# Tuning a minibinder against a DUF1033 protein

The target was the DUF1033 domain-containing protein from Nosocomiicoccus ampullae.

Target sequence: MYEIVIITADYEGWWLFDEWREDVTLSHTFDNYETMKLKYDQIYKSLEDKYPSIKRGKYNIPAFFSCCEIEYCDDCDDDMQIYHSLVVLKDKKVIEIN

Starting minibinder sequence: SKEERRKLAKENREYIEEVMEMLKKMAKEDLDEDDRQEANFIIKKVNKLAASLKNAKKSKKLRKRLERFVKRFKEDVAEDKARRAQ

The predicted pose of the binder on its target:
């Protein structure tokens, strides 16, 4: 069971805080790797076309962003960069995708 | 109250020292690039908390958020050590 999610938050998605599913804005599930990978590549291309900047962290998770997408973070009392992070899970565990 | 603000500032200063000591110990363990990126991020948040110690409302918020990042960082480093131990 594979799942592709986008975490949209004022933190990069590789942090994977206990409540990270509350920040998911897109979720797709798949029975096999090959159909998952096709959809992953489509989503990756879409994010790459939409957002000019990317950084990577744990599990090779890409966090896509635009310097113009900043929101006030009440918890930080500061303006914070918004990231769209593309994450893949296998059997509810985060996995690395090439 | 003034006493409550002093107590909070002291507790946060002690937490900052604890986090910085943890980072110092972990730096000696030859962190991988991803863990080093997380450590550098935590240092930035520590500095922000340290600059805000006199503001009780802001420092409470910053401390709570920093605690979340520190917890994940410790787990990430522990996972990496377990993986390398083979």
């Amino acid at each position: 069971m594979y799942e592709i999610v986008i975490i949209t938050a004022d933190y990069e998605g590789w942090w994977l805080f206990d409540e990270w599913r509350e920040d998911v804005t897109l979720s797709h599930t798949f029975d096999n790797y090959e159909t998952m990978k096709l959809k992953y590549d489509q989503i990756y291309k879409s994010l790459e076309d939409k957002y000019p900047s990317i950084k990577r962290g744990k599990y090779n998770i890409p966090a896509f962003f635009s310097c113009c997408e900043i929101e006030y973070c009440d918890d930080c009392d500061d303006d914070m960069q918004i990231y769209h992070s593309l994450v893949v899970l296998k059997d509810k565990k985060v996995i690395e995708i090439n | 109250s003034k006493e409550e603000r002093r107590k909070l500032a002291k507790e946060n200063r002690e937490y900052i020292e604890e986090v910085m000591e943890m980072l110092k110990k972990m730096a000696k363990e030859d962190l991988d690039e991803d863990d080093r990126q997380e450590a550098n991020f935590i240092i930035k948040k520590v500095n922000k908390l340290a600059a805000s110690l006199k503001n009780a409302k802001k420092s409470k918020k910053l401390r709570k958020r920093l605690e979340r990042f520190v917890k994940r960082f410790k787990e990430d480093v522990a996972e990496d050590k377990a993986r390398r131990a083979q």

Every structure and binding outcome described here was computed by a predictive model, and none was measured.

## Lysines at the edge of the interface

The first step, Lys45→Ala in the binder's second helix, came out behind the starting design in the prediction. The lysine had only grazed the target's Met80, yet with alanine the binder could not be placed reliably. So faint a contact did not explain the result. The starting design remained the template, the best design so far and the basis for the next substitution.

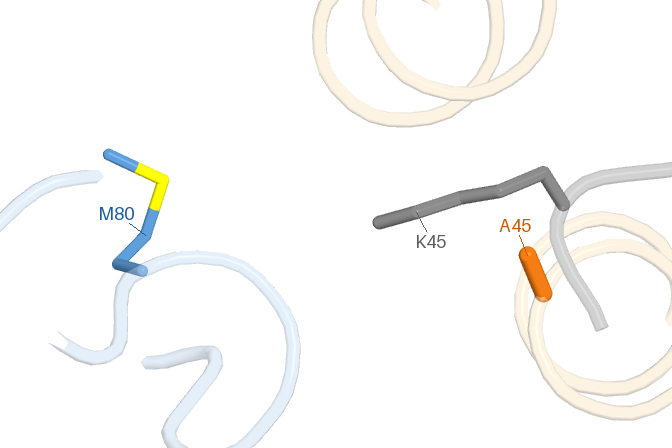
Lys45→Ala near the target's Met80, with the old side chain in gray, the new one in orange and the target in blue. These views use one predicted model apiece and draw its polar contacts as dashes; the text follows the consensus of the predictions, so the two can differ.

Lys58→Asn, in the binder's third helix, was inferior by the score. This lysine had brushed the target's Cys76 and Asp77, and the variant had no dependable binding position. Losing a positive charge near an acidic stretch of the target may have mattered.

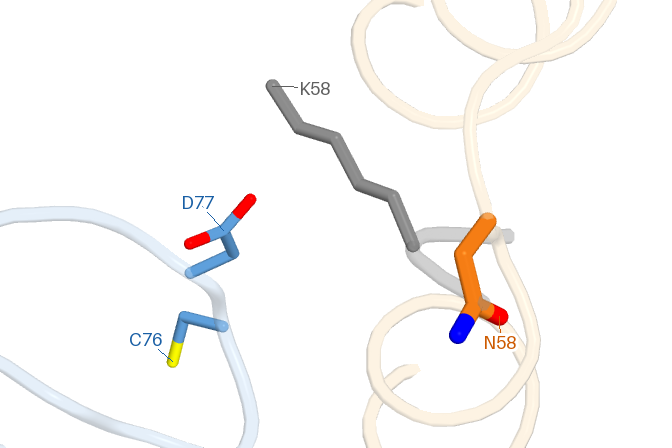
Binder Lys58→Asn, overlaid on the template's pose, beside the target's Cys76 and Asp77.

## Around the target's Trp15 and its acidic stretch

The next step paired Phe41→Val in the second helix with Lys61→Arg in the third, and it came out ahead in the prediction. The smaller valine still rested against the target's Trp15, so that hydrophobic contact did not require an aromatic ring. Lys61 had lain against the target's Asp74 and Asp75, forming a salt bridge with Asp74 and a hydrogen bond to its backbone, whereas Arg61 found no lasting partner in this model. A close approach of like charges, the binder's Arg83 and the target's Lys58, also disappeared. Neither substitution could be credited alone, and both entered the template.

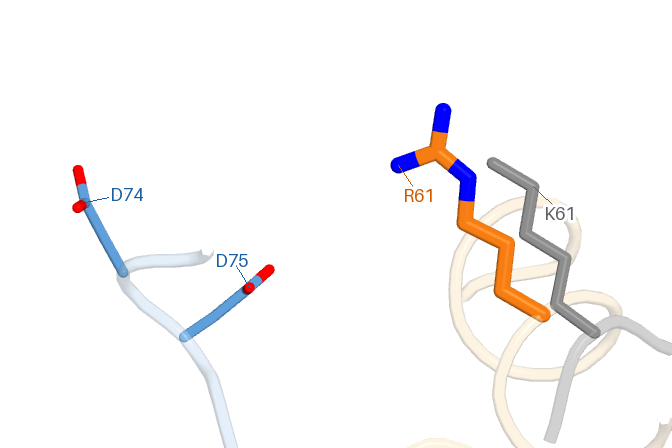
Lys61→Arg with the target's Asp74 and Asp75.

Phe69→Tyr, in the third helix, was superior by the score and was carried forward. Both rings nestled against the target's Trp15 and Phe17, so the added hydroxyl left the aromatic packing in place. Elsewhere, the binder's Arg61 gained a hydrogen bond to the backbone of the target's Asp74, while the binder's Arg72 settled against the target's Leu16 and hydrogen-bonded to its backbone. The benefit may therefore have been indirect.

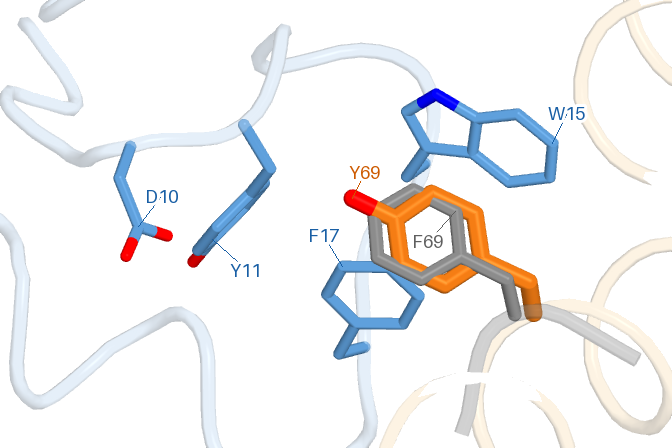
Phe69→Tyr among the target's Asp10, Tyr11, Trp15 and Phe17.

With Ser52→Leu in the second helix, the design came out ahead in the prediction and became the template. Serine had made no consistent contact, and leucine only just reached the target's Asp77. One helical turn away, however, the binder's Lys48 now lay against Asp77, with a salt bridge and a hydrogen bond to its backbone. The binder's Arg61 and Arg65 lost their hydrogen bonds to the target backbone at Asp74 and Asp10, respectively. Leucine favors helices more than serine does, and it may have steadied the segment carrying Lys48.

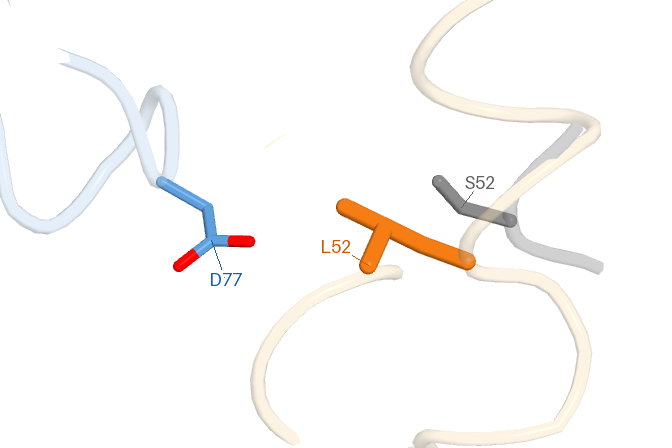
Ser52→Leu next to the target's Asp77.

## Acidic side chains around the target's Lys58

Asp34→Glu and Glu38→Asp, made together in the second helix, were inferior to the template by the score. Binder residue 34 still leaned on the target's Gly57 and Lys58, and residue 38 stayed against the target's Trp15 while adding a hydrogen bond to Trp14. The binder's Gln37 lost its hydrogen bond to the backbone of the target's Arg56, though the binder's Arg83 no longer crowded the target's Lys58. Both substitutions preserved charge, suggesting that side-chain length mattered at one or both positions.

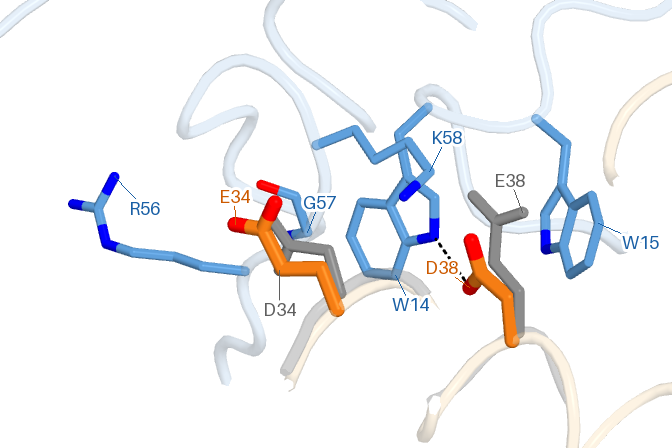
Glu38→Asp and Asp34→Glu with the target's Trp14, Trp15, Arg56, Gly57 and Lys58.

Reversing a charge with Glu38→Arg left the design behind in the prediction. Arginine kept the contact with the target's Trp15 but brought a positive charge close to the target's Lys58, which lost its salt bridge to the binder's Asp35. The binder also lost Gln37's hydrogen bond and Arg72's packing against the target's Trp15. Repulsion plausibly disturbed this whole corner.

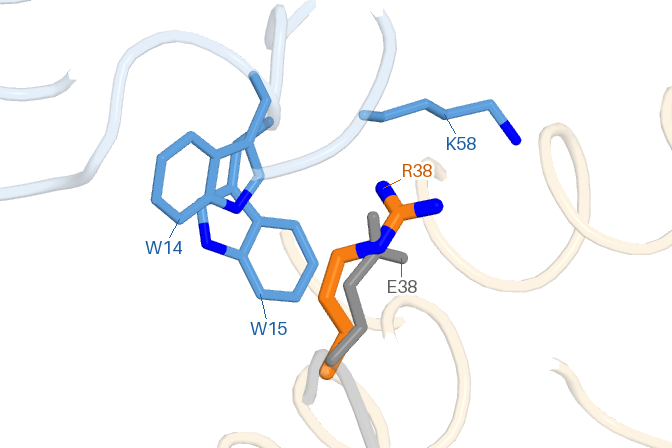
Glu38→Arg beside the target's Trp14, Trp15 and Lys58.

In the third helix, Glu79→Arg was far inferior by the score. Glutamate had hydrogen-bonded to the target's Tyr59, which arginine merely skimmed. The binder's Arg72 also stopped packing against the target's Leu16, and relief of the like-charge contact at the binder's Arg83 did not compensate. A carboxylate can accept a hydrogen bond from a tyrosine hydroxyl while arginine's side chain cannot, which may explain part of the drop.

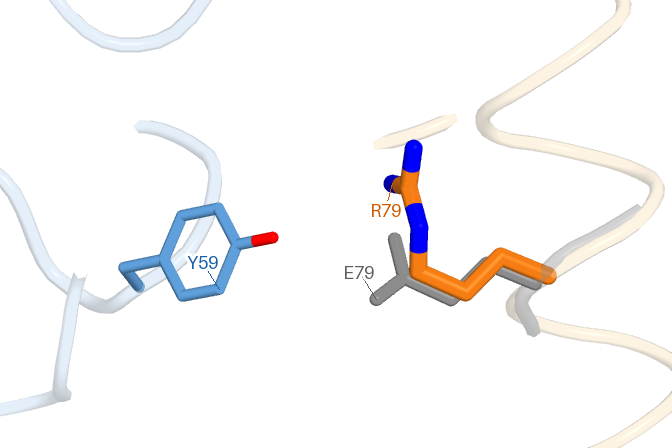
Glu79→Arg facing the target's Tyr59.

## Along the binding face of the third helix

Tyr69→Arg came out far behind the template in the prediction. Tyrosine had packed against the target's Trp15 and Phe17, and with arginine no convincing complex emerged. A flexible, charged side chain was probably a poor replacement for a ring on this aromatic patch.

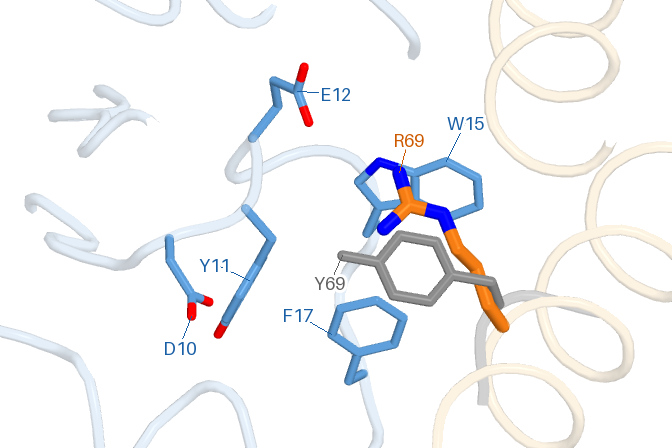
Tyr69→Arg, overlaid on the template's pose, with the target's Asp10, Tyr11, Glu12, Trp15 and Phe17.

The step Leu62→His proved far inferior by the score. Leucine had rested on the target's Cys76, with its backbone hydrogen-bonded to that of the target's Asp75. The variant's placement was uncertain. Histidine has the same backbone groups, so its more polar, differently shaped side chain was the likelier problem.

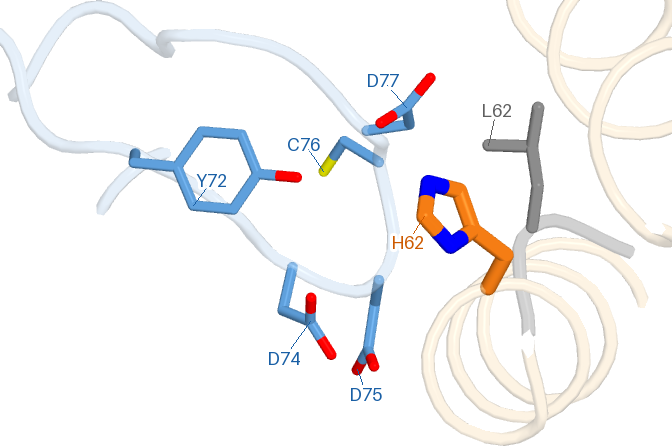
Leu62→His, overlaid on the template's pose, near the target's Tyr72, Asp74, Asp75, Cys76 and Asp77.

Arg68→Tyr put the design far behind in the prediction. Arginine had lain against the target's Phe17, while the tyrosine variant found no reliable docking position. Arginine's flat, positive group can pair well with an aromatic ring and may also have suited the acidic residues nearby on the target. A neutral ring would not offer that combination.

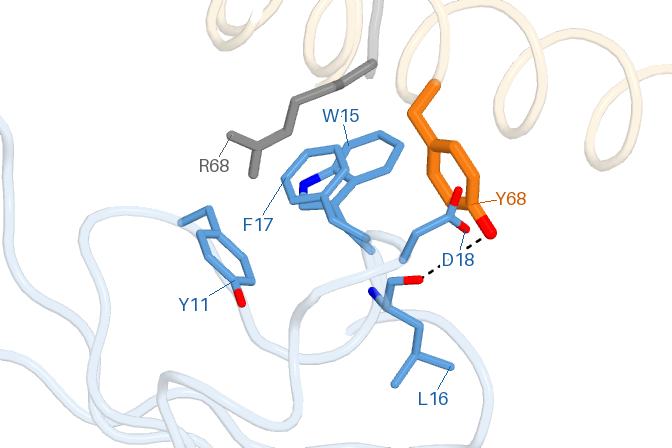
Arg68→Tyr with the target's Tyr11, Trp15, Leu16, Phe17 and Asp18.

Combining Lys45→Gln in the second helix with Tyr69→Arg gave a design far inferior by the score. The old residues had supplied a glancing contact with the target's Met80 and packing against its Trp15 and Phe17, and the new complex was too uncertain to interpret. Tyr69→Arg had already caused a large drop alone, so the glutamine's effect remained unknown.

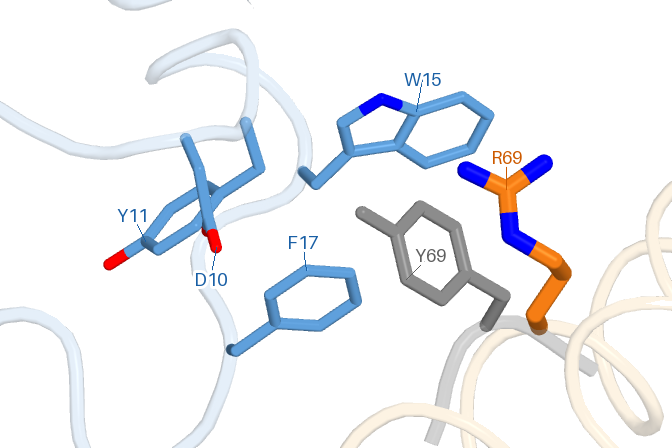
Tyr69→Arg from the paired step, beside the target's Asp10, Tyr11, Trp15 and Phe17.

With Arg72→Trp, the binder came out far behind in the prediction. Arginine had stretched across the target's Trp15, Leu16 and Phe17, hydrogen-bonding to the backbone of Trp15 and Leu16. Tryptophan yielded no trustworthy arrangement, perhaps because its bulky, rigid ring could not reproduce arginine's reach and hydrogen bonding.

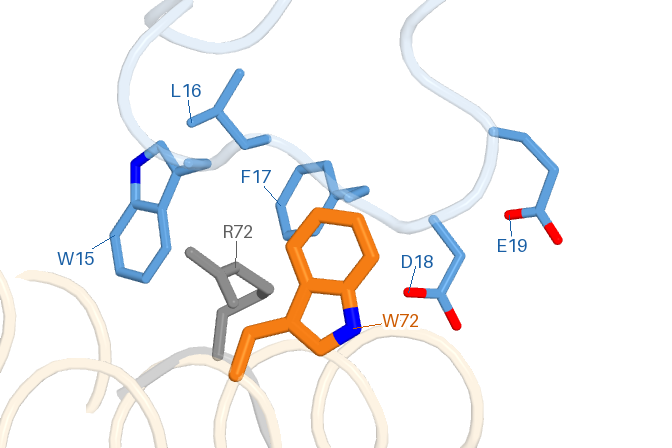
Arg72→Trp, overlaid on the template's pose, along the target's Trp15, Leu16, Phe17, Asp18 and Glu19.

Val41→Leu in the second helix, together with Tyr69→Met, was far inferior by the score. Both old residues had touched the target's Trp15, with tyrosine also meeting its Phe17, and the variant could not be positioned with confidence. Both replacements were hydrophobic, which suggested that shape mattered too, although this step could not separate their effects.

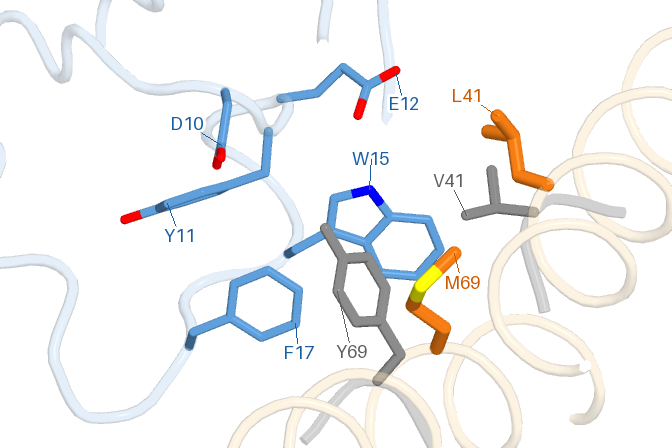
Tyr69→Met and Val41→Leu with the target's Asp10, Tyr11, Glu12, Trp15 and Phe17.

The reversion Tyr69→Phe came out about level in the prediction, and the template kept tyrosine. Phenylalanine maintained the packing against the target's Trp15 and Phe17, and the binder's Arg65 regained its hydrogen bond to the backbone of the target's Asp10. Despite tyrosine's earlier advantage, the ring seemed to matter more than the hydroxyl in this template.

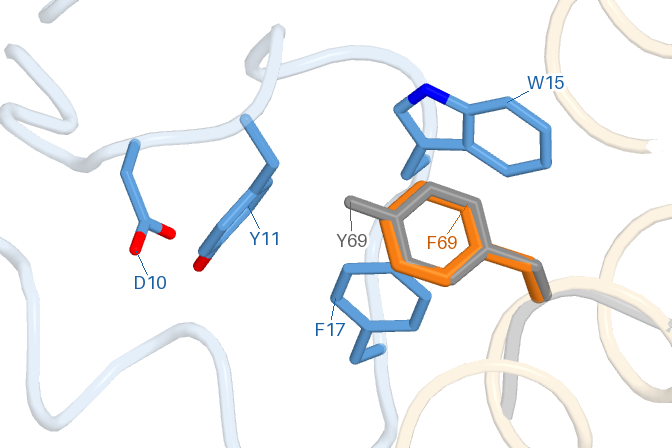
Tyr69→Phe among the target's Asp10, Tyr11, Trp15 and Phe17.

Asp76→Met was far inferior to the template by the score. Aspartate had sat against the target's Lys58, and methionine left the binding position unresolved. Although the old contact was not modelled as a salt bridge, a negative charge beside that lysine probably helped.

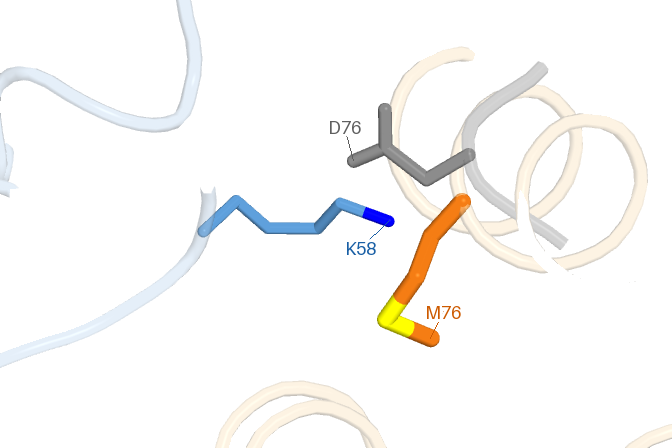
Asp76→Met, overlaid on the template's pose, beside the target's Lys58.

## The interface as a whole

The best design carried Phe41→Val, Ser52→Leu, Lys61→Arg and Phe69→Tyr. It came out far ahead of the starting design in the prediction, with a confidently modelled interface.

Final sequence: SKEERRKLAKENREYIEEVMEMLKKMAKEDLDEDDRQEANVIIKKVNKLAALLKNAKKSKRLRKRLERYVKRFKEDVAEDKARRAQ

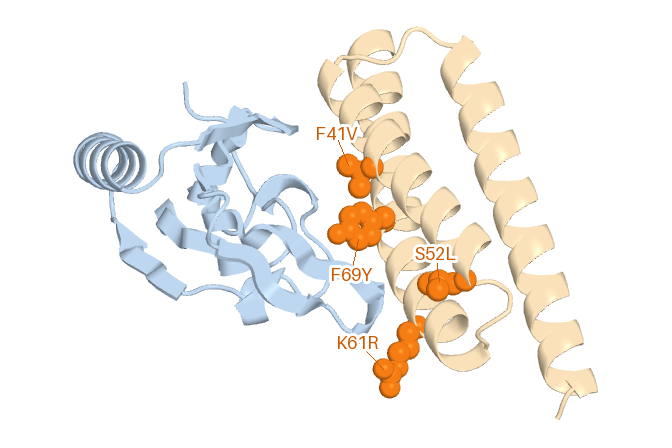
The final complex, with the target in pale blue, the binder in pale orange and the side chains that differ from the start as orange spheres.

At the target's Trp15 and Phe17, the predictions favored an aromatic ring at binder position 69, either tyrosine or phenylalanine, flanked by arginines at 68 and 72. Valine sufficed at binder position 41, and leucine at 62 suited the target's Cys76.

Around these contacts, the favored design matched the target's charges. The binder's Lys48 and Lys58 formed salt bridges with the target's Asp77, while its Arg61, Arg65 and Lys71 paired with the target's Asp74, Asp10 and Asp18, respectively. Leucine at binder position 52 may have supported the Lys48 contact. Binder aspartates at 34, 35, 76 and 80 surrounded the target's Lys58, and glutamates at 38 and 79 met the target's Trp15 and Tyr59.

The predictions argued against arginine at binder positions 38, 69 and 79, aromatic replacements for Arg68 and Arg72, histidine at 62 and methionine at 76. They also favored keeping the binder's Lys45 and Lys58, even though both had scarcely reached the target at the start.